# A nanobody against a WG repeat-containing protein

The target is a WG repeat-containing protein from Gammaproteobacteria.

Target sequence: MKIAIFTLLLLSSFSIRANETCAYFAKETIQNKFPEWQSYDNCATYKGRILNVLPNHLSKVAFDVSGLAPFWASGHYFYLKEDGNFLSVIPFDNGADTFREGLVRSVINSKIAYFNQELQMVIPPKYDWGWPFYNGRALVCTGCKISEPDDDGHKPVKGGVWGYINKSGKEVVTVKFNQTEVPD

Starting nanobody, numbered sequentially along the chain: QVQLQESGGGLVQAGGSLRLSCAASGRTINLLQMGWFRQAPGKEREFVAAVDLVEDITYYADSVKGRFTISRDNAKNTVFLQMNSLKPEDTAVYYCAGNTAYGNPLRPKSYSYWGKGTQVTVSS

Predicted structure:
Amino acid sequence: MKIAIFTLLLLSSFSIRANETCAYFAKETIQNKFPEWQSYDNCATYKGRILNVLPNHLSKVAFDVSGLAPFWASGHYFYLKEDGNFLSVIPFDNGADTFREGLVRSVINSKIAYFNQELQMVIPPKYDWGWPFYNGRALVCTGCKISEPDDDGHKPVKGGVWGYINKSGKEVVTVKFNQTEVPD
Amino acid sequence: QVQLQESGGGLVQAGGSLRLSCAASGRTINLLQMGWFRQAPGKEREFVAAVDLVEDITYYADSVKGRFTISRDNAKNTVFLQMNSLKPEDTAVYYCAGNTAYGNPLRPKSYSYWGKGTQVTVSS
Repeated sequence: MKIAIFTLLLLSSFSIRANETCAYFAKETIQNKFPEWQSYDNCATYKGRILNVLPNHLSKVAFDVSGLAPFWASGHYFYLKEDGNFLSVIPFDNGADTFREGLVRSVINSKIAYFNQELQMVIPPKYDWGWPFYNGRALVCTGCKISEPDDDGHKPVKGGVWGYINKSGKEVVTVKFNQTEVPD
Repeated sequence: QVQLQESGGGLVQAGGSLRLSCAASGRTINLLQMGWFRQAPGKEREFVAAVDLVEDITYYADSVKGRFTISRDNAKNTVFLQMNSLKPEDTAVYYCAGNTAYGNPLRPKSYSYWGKGTQVTVSS
């Protein structure tokens, strides 16, 4: 009696997790002289705080004179450098947060941090929210929360205590005031 | 102007342990990432372990998971690599690396600052 052992090759269908959709501005080419913000399939992954962009997409990204490009993948906005270094940034005004007075905002440990155009951290995460810099100061808060959209569709930040920081992160108005009572 | 200095390398028998240290010194630009890489003769430099110094997120090569642990002191000036259950294939020069921006922690090109390396030799 010969027992035929049928070895079933279970290929775990390892779905090599397909690269996900990304979006960026491509370099100008002969075929595309006015590139726009576009989405691309099979472009990038963002896992474990690691952004990986496929080489055929990275080579097409239009970097500015500072060597930076806005980039989107996996529900997150980034600034991308030519060397593949990156910073996740908050969404603002339907895109990646913009640099204001040389600083851009990122969320780290659920707190706002400010980064320069070399993507170096200038102001470490400390505050629950922080607005863009204007006239050398940023309005910041602790114990504040992003609210439901108002009548304008904006998501106001309310509650907590407020103050101002300068571009080195020093409190020039101590963070202790109700939002409507912050001194100039 | 960040300088990285490794220490703790040496000769150890298979199954033994070593603890590597990397001390960062120099001007005050904050490091955001630090990592360990290794290079055996005739091989390319390979990733070993890394840490995000702001969120304390750690990363390990598959070949060292469960055997090696990256850690740091609270002052953020020194990282450590505890290497347990060492094997002859762990023999290499171990390099400390650092960066003041975020990048892919697994890639050597993400790091701007490098130590000179420390030899680890694991004998049979």

All structures and binding outcomes here are computed predictions, with no affinity measurements behind them.

## The CDR3 and CDR2 contact surfaces

The first step puts valine in place of Tyr102 and aspartate in place of Gly103 in the binder's CDR3. The variant shows greatly reduced predicted binding. Originally, Tyr102 rests against target Phe115 and forms a backbone hydrogen bond with target Phe86, while Gly103 grazes target Asn85 and Phe86. The variant has no reliable pose, and either swap could be responsible.

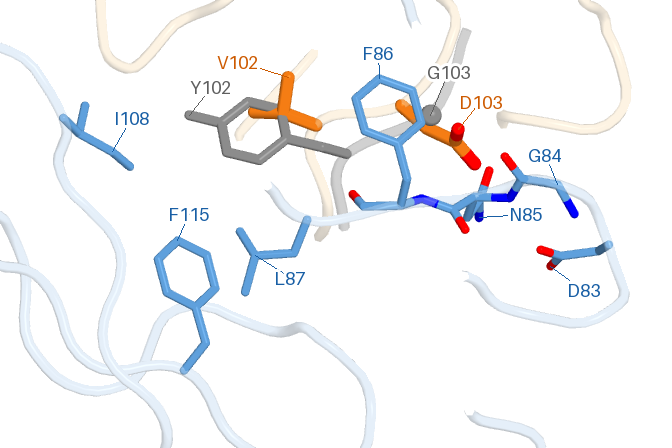
Val102 and Asp103 overlaid on the earlier pose near target Asn85, Phe86 and Phe115, with old side chains gray, new ones orange and target residues blue. Dashes in these pictures mark polar contacts in a single prediction; only those that persist from model to model count as bonds in the text.

With tyrosine in place of Val54 in CDR2, predicted affinity falls far below that of the starting design. The valine nestles against target Ile108, Met121 and Pro125, its backbone hydrogen-bonded to target Asn109. No dependable complex emerges with tyrosine, whose ring may be too large for this hydrophobic patch.

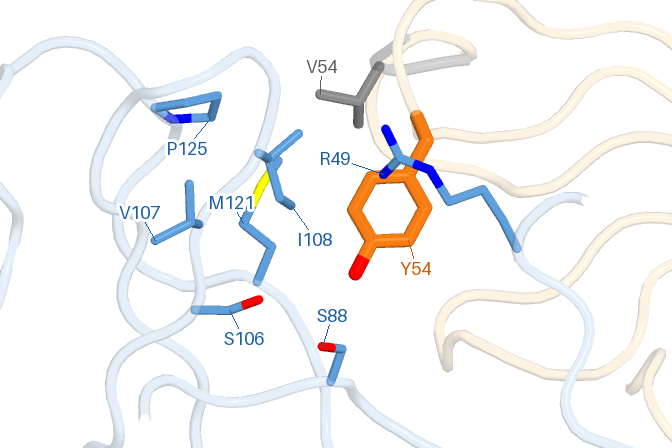
Tyr54 overlaid on the earlier pose near target Ile108, Met121 and Pro125.

The next variant has tyrosine in place of Glu55 and asparagine in place of Tyr102, and it loses on predicted affinity. Tyr55 still touches target Ile108, but trades the salt bridge with target Arg49 for a hydrogen bond and packing. Asn102 hydrogen-bonds to the backbones of target Phe86 and Leu119 and meets Leu87, but leaves Phe115. The new polar contacts apparently cannot replace the lost charge pair and hydrophobic packing.

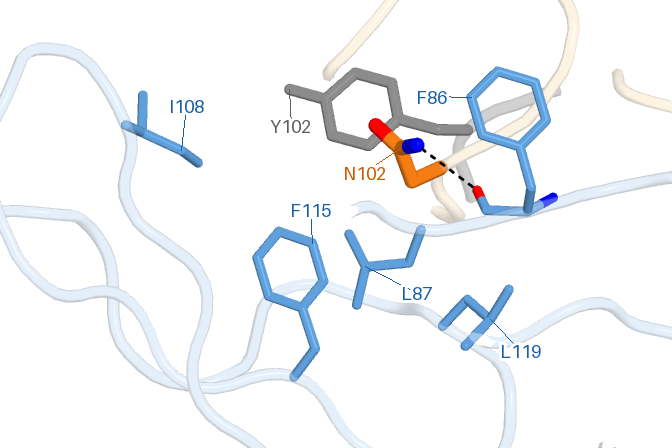
Asparagine in place of Tyr102, with target Phe86, Leu87, Phe115 and Leu119.

Phenylalanine in place of Gly103, together with alanine in place of Ser110, reduces modelled engagement. The new ring lies against target Asn85, Phe86 and Leu119, and binder residue 110 skims Asn85 as before. In CDR2, however, Val54 loses target Asn109 and Met121, and Glu55 loses target Ile108. The gains in CDR3 seem to come at the neighbouring loop's expense.

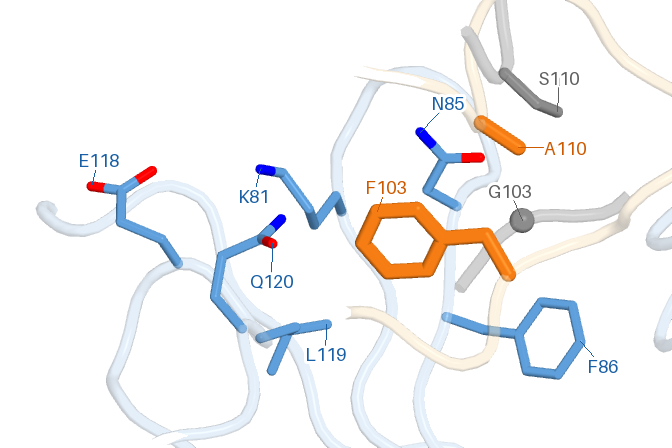
Phe103 and Ala110 with target Asn85, Phe86 and Leu119.

Introducing arginine in place of Tyr102 lowers predicted affinity. The backbone bond to target Phe86 survives, but the packing on target Phe115 disappears, as does the bond from binder Val54 to target Asn109. This isolated swap suggests that the aromatic ring matters, and that a flexible, charged chain is a poor substitute.

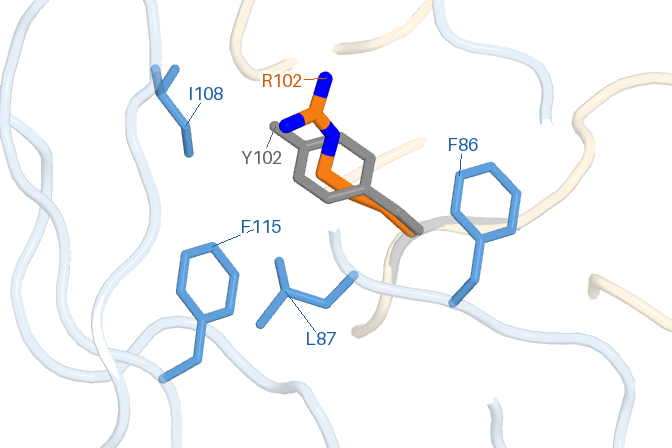
Arginine in place of Tyr102, with target Phe86, Ile108 and Phe115.

## Around target Arg49 and Ile50

Arginine in place of Ile57 in CDR2 is expected to leave binding about as it is, so the starting design stays. Both side chains lie against target Arg49. The arginine brings a like charge close, but its aliphatic stem may preserve enough packing to compensate.

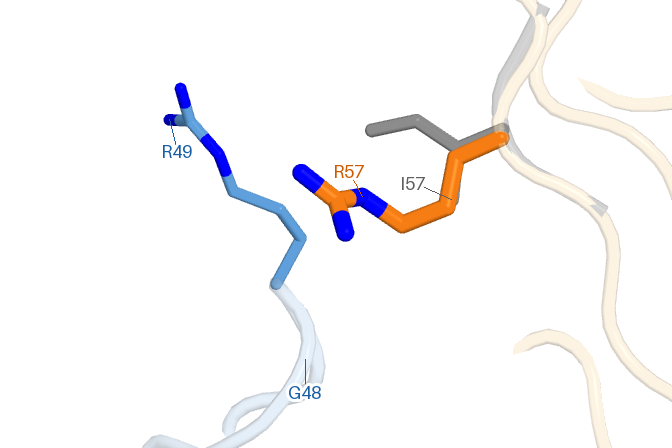
Arginine in place of Ile57, with target Gly48 and Arg49.

The variant with glutamate in place of Pro105 in CDR3 shows much weaker predicted binding. Both residues contact target Ile50, so the contacts alone do not explain the drop. Proline may hold the loop in shape, and a carboxylate is an unfavourable neighbour for isoleucine.

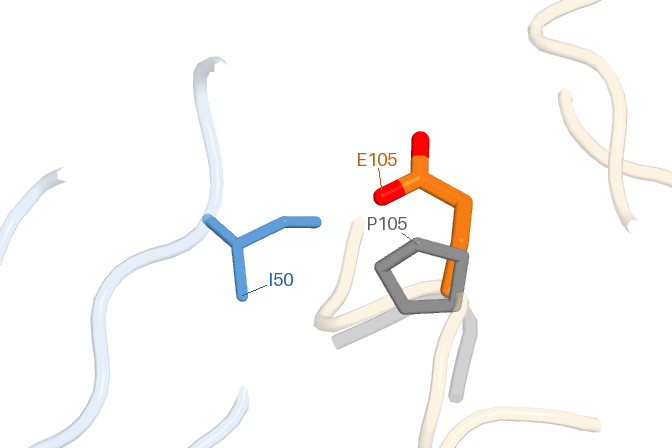
Glutamate in place of Pro105, with target Ile50.

With histidine in place of Ile29 and lysine in place of Glu55, computed affinity decreases sharply. Ile29, in CDR1, has no lasting contact with the target, whereas Glu55 pairs with target Arg49. The variant cannot be placed with confidence. Turning attraction into repulsion is a plausible cause, although the histidine may contribute.

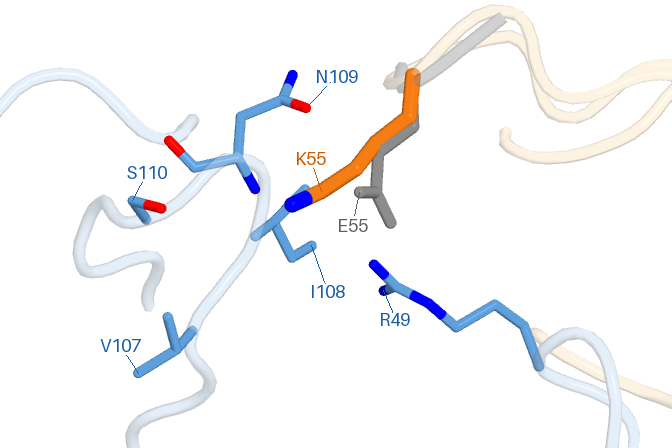
Lys55 overlaid on the earlier pose near target Arg49 and Ile108.

A variant with phenylalanine in place of Tyr59 and leucine in place of Arg107 roughly ties with the best design so far on predicted affinity, and is not kept. Phe59 retains the packing on target Ile50 but lacks the hydroxyl that bonds to the backbone of target Gly48. Leu107 gives up a marginal contact with target Asp83. Both losses appear tolerable, though new contacts from binder Asn99 and Ala101 to target Asn85 may offset them.

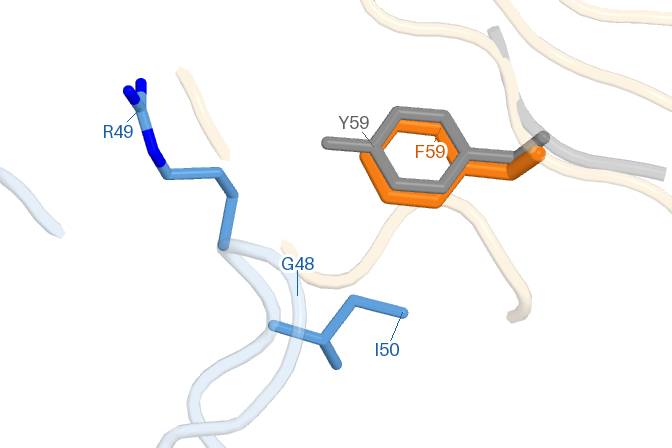
Phenylalanine in place of Tyr59, with target Gly48, Arg49 and Ile50.

Leucine in place of Ile57, combined with aspartate in place of Pro105, cuts modelled engagement severely. The original residues lean on target Arg49 and Ile50 respectively, and the variant finds no convincing pose. Since position 57 tolerates arginine while position 105 suffers with glutamate, the aspartate is the likelier cause.

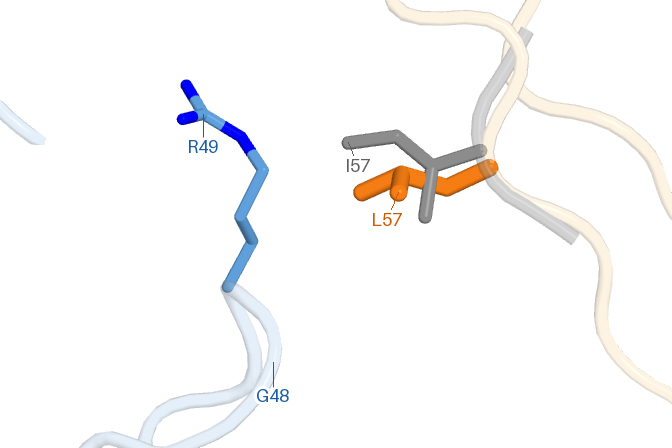
Leucine in place of Ile57, with target Gly48 and Arg49.

## The strand around target Phe86

Introducing serine in place of Tyr59 and isoleucine in place of Tyr102 greatly lowers predicted affinity. These swaps remove the rings that rest on target Ile50 and Phe115, and no reliable complex remains. Smaller side chains probably cover these surfaces poorly, but the two effects cannot be separated.

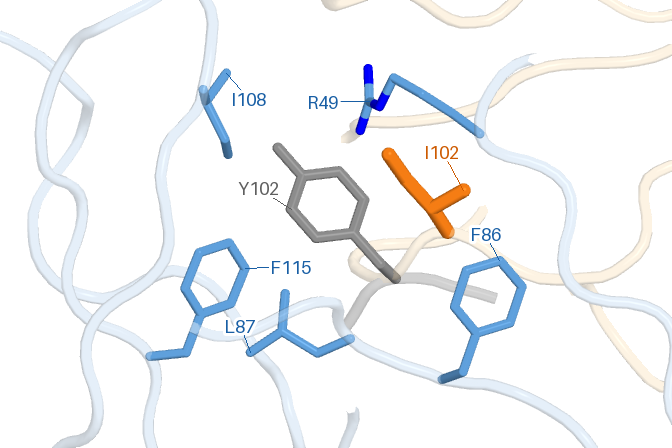
Isoleucine in place of Tyr102, with target Phe86, Ile108 and Phe115.

Glutamine in place of Gly103 is expected to weaken binding greatly. The glycine only brushes target Asn85 and Phe86, yet the variant has no trustworthy pose. Every replacement tried here occurs in a design predicted to bind less well, perhaps because glycine permits a backbone shape that suits the loop.

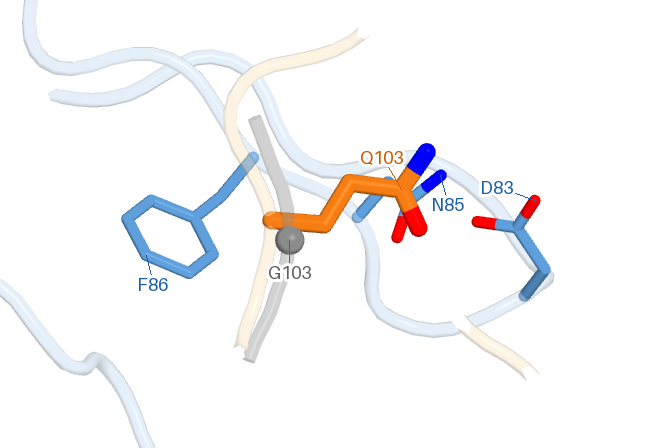
Gln103 overlaid on the earlier pose near target Asp83, Asn85 and Phe86.

## CDR2 and CDR3 beside target Arg49, Ile50 and Leu119

The variant with glutamate in place of Asp52 in CDR2 shows improved predicted binding and becomes the best design so far. The aspartate makes no sustained contact, whereas Glu52 forms a salt bridge with target Arg49. Binder Glu55 now also packs against that arginine. The extra methylene probably brings the same charge within reach.

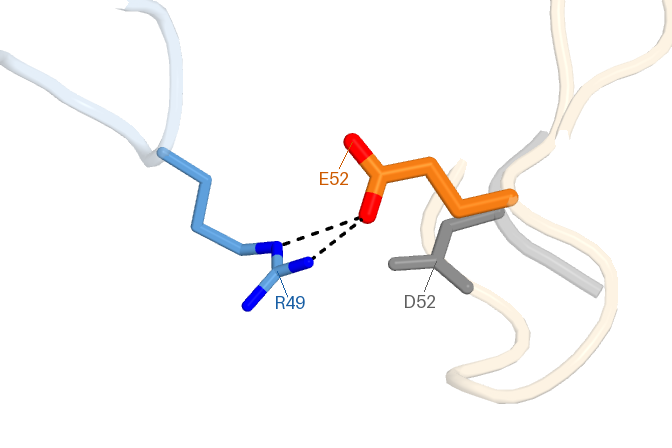
Glutamate in place of the binder's Asp52, with target Arg49.

With tyrosine in place of Glu55 and phenylalanine in place of Pro105, predicted affinity drops far below that of the Glu52 design. The swaps remove a salt-bridge partner of target Arg49 and the proline resting on target Ile50, and the pose becomes uncertain. Even a hydrophobic replacement may be unable to do proline's job, though this step does not isolate it.

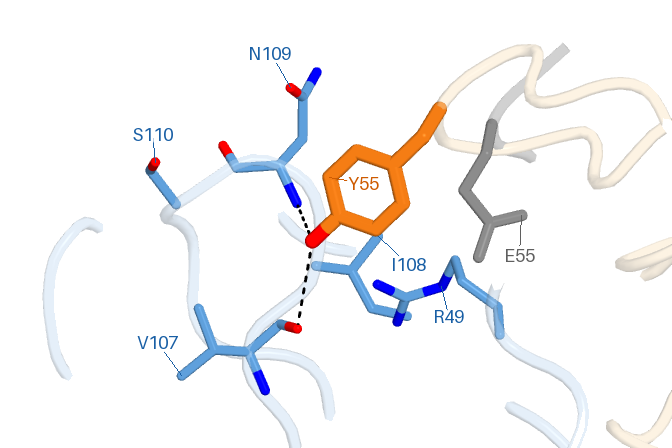
Tyrosine in place of Glu55, with target Arg49 and Ile108.

Against the Glu52 design, serine in place of Asn104 in CDR3 loses on predicted affinity. Asparagine packs against target Ile50, while serine only grazes Ile50 and Phe86. The shorter side chain seems to leave this surface less well covered.

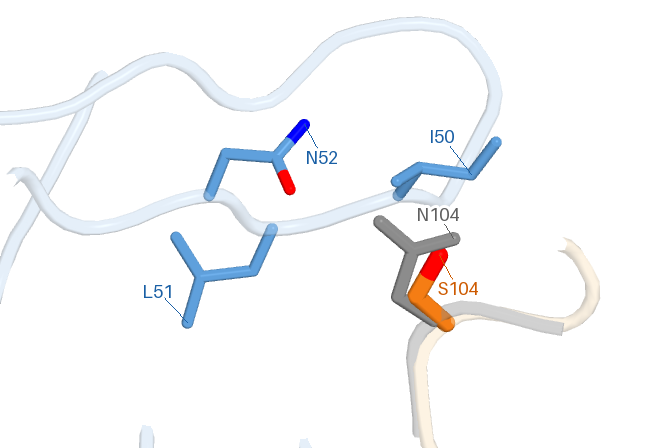
Serine in place of Asn104, with target Ile50 and Asn52.

Valine in place of Ala101, together with tyrosine in place of Leu106, improves modelled engagement over the Glu52 design, and both swaps are kept. Val101 retains alanine's contact with target Leu119 and also reaches Asn85 and Gln120. Tyr106 settles against target Ile50, which leucine scarcely meets. Fuller packing probably explains the gain, but neither swap can be credited alone.

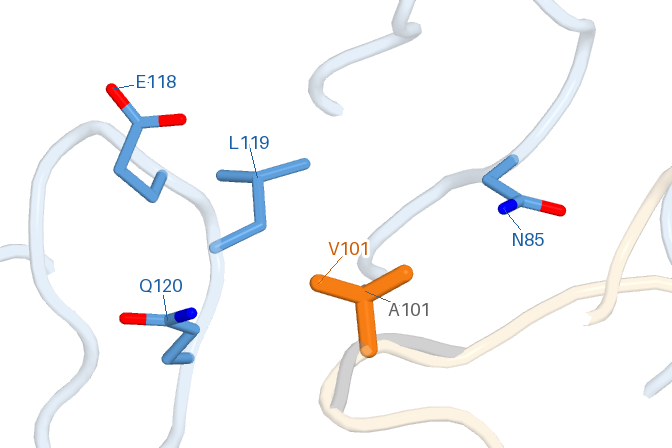
Valine in place of Ala101, with target Asn85, Leu119 and Gln120.

## What the target asks of a binder

The best design overall carries Glu52, Val101 and Tyr106. It has a confidently modelled interface and is predicted to bind far better than the starting nanobody.

Final sequence: QVQLQESGGGLVQAGGSLRLSCAASGRTINLLQMGWFRQAPGKEREFVAAVELVEDITYYADSVKGRFTISRDNAKNTVFLQMNSLKPEDTAVYYCAGNTVYGNPYRPKSYSYWGKGTQVTVSS

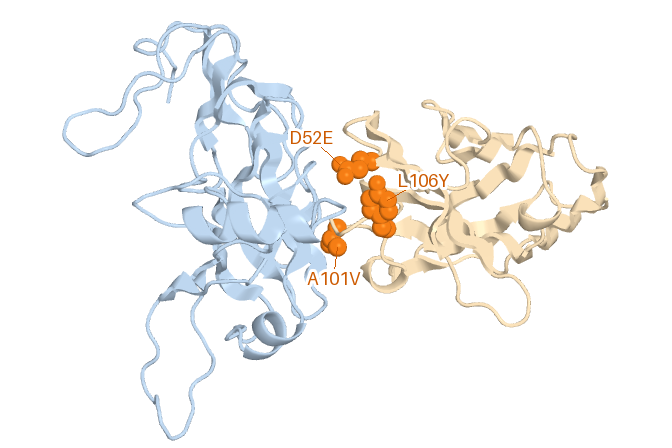
The final complex, with the target pale blue, the binder pale orange and the changed side chains as orange spheres.

In CDR2, the predictions favor glutamates at positions 52 and 55 to pair with target Arg49, and a compact valine at 54 against target Ile108, Met121 and Pro125. Position 57 accepts isoleucine or arginine, and the aromatic ring at 59 appears able to do without its hydroxyl.

In CDR3, they favor tyrosine at 102, with its ring against target Leu87, Ile108 and Phe115 and its backbone bonded to Phe86, followed by glycine at 103. Binder Asn104, Pro105 and Tyr106 cover target Ile50, while Val101 fills the space by target Leu119.

The predictions argue against a bulky ring at binder position 54, an acid at 105, a shorter side chain at 104, and replacing Tyr102 or Gly103. Giving up the negative charge at 55 also looks costly, although it is only tested alongside other swaps. The modelled gains come from extending side chains at the edge of the interface while its established contacts stay in place.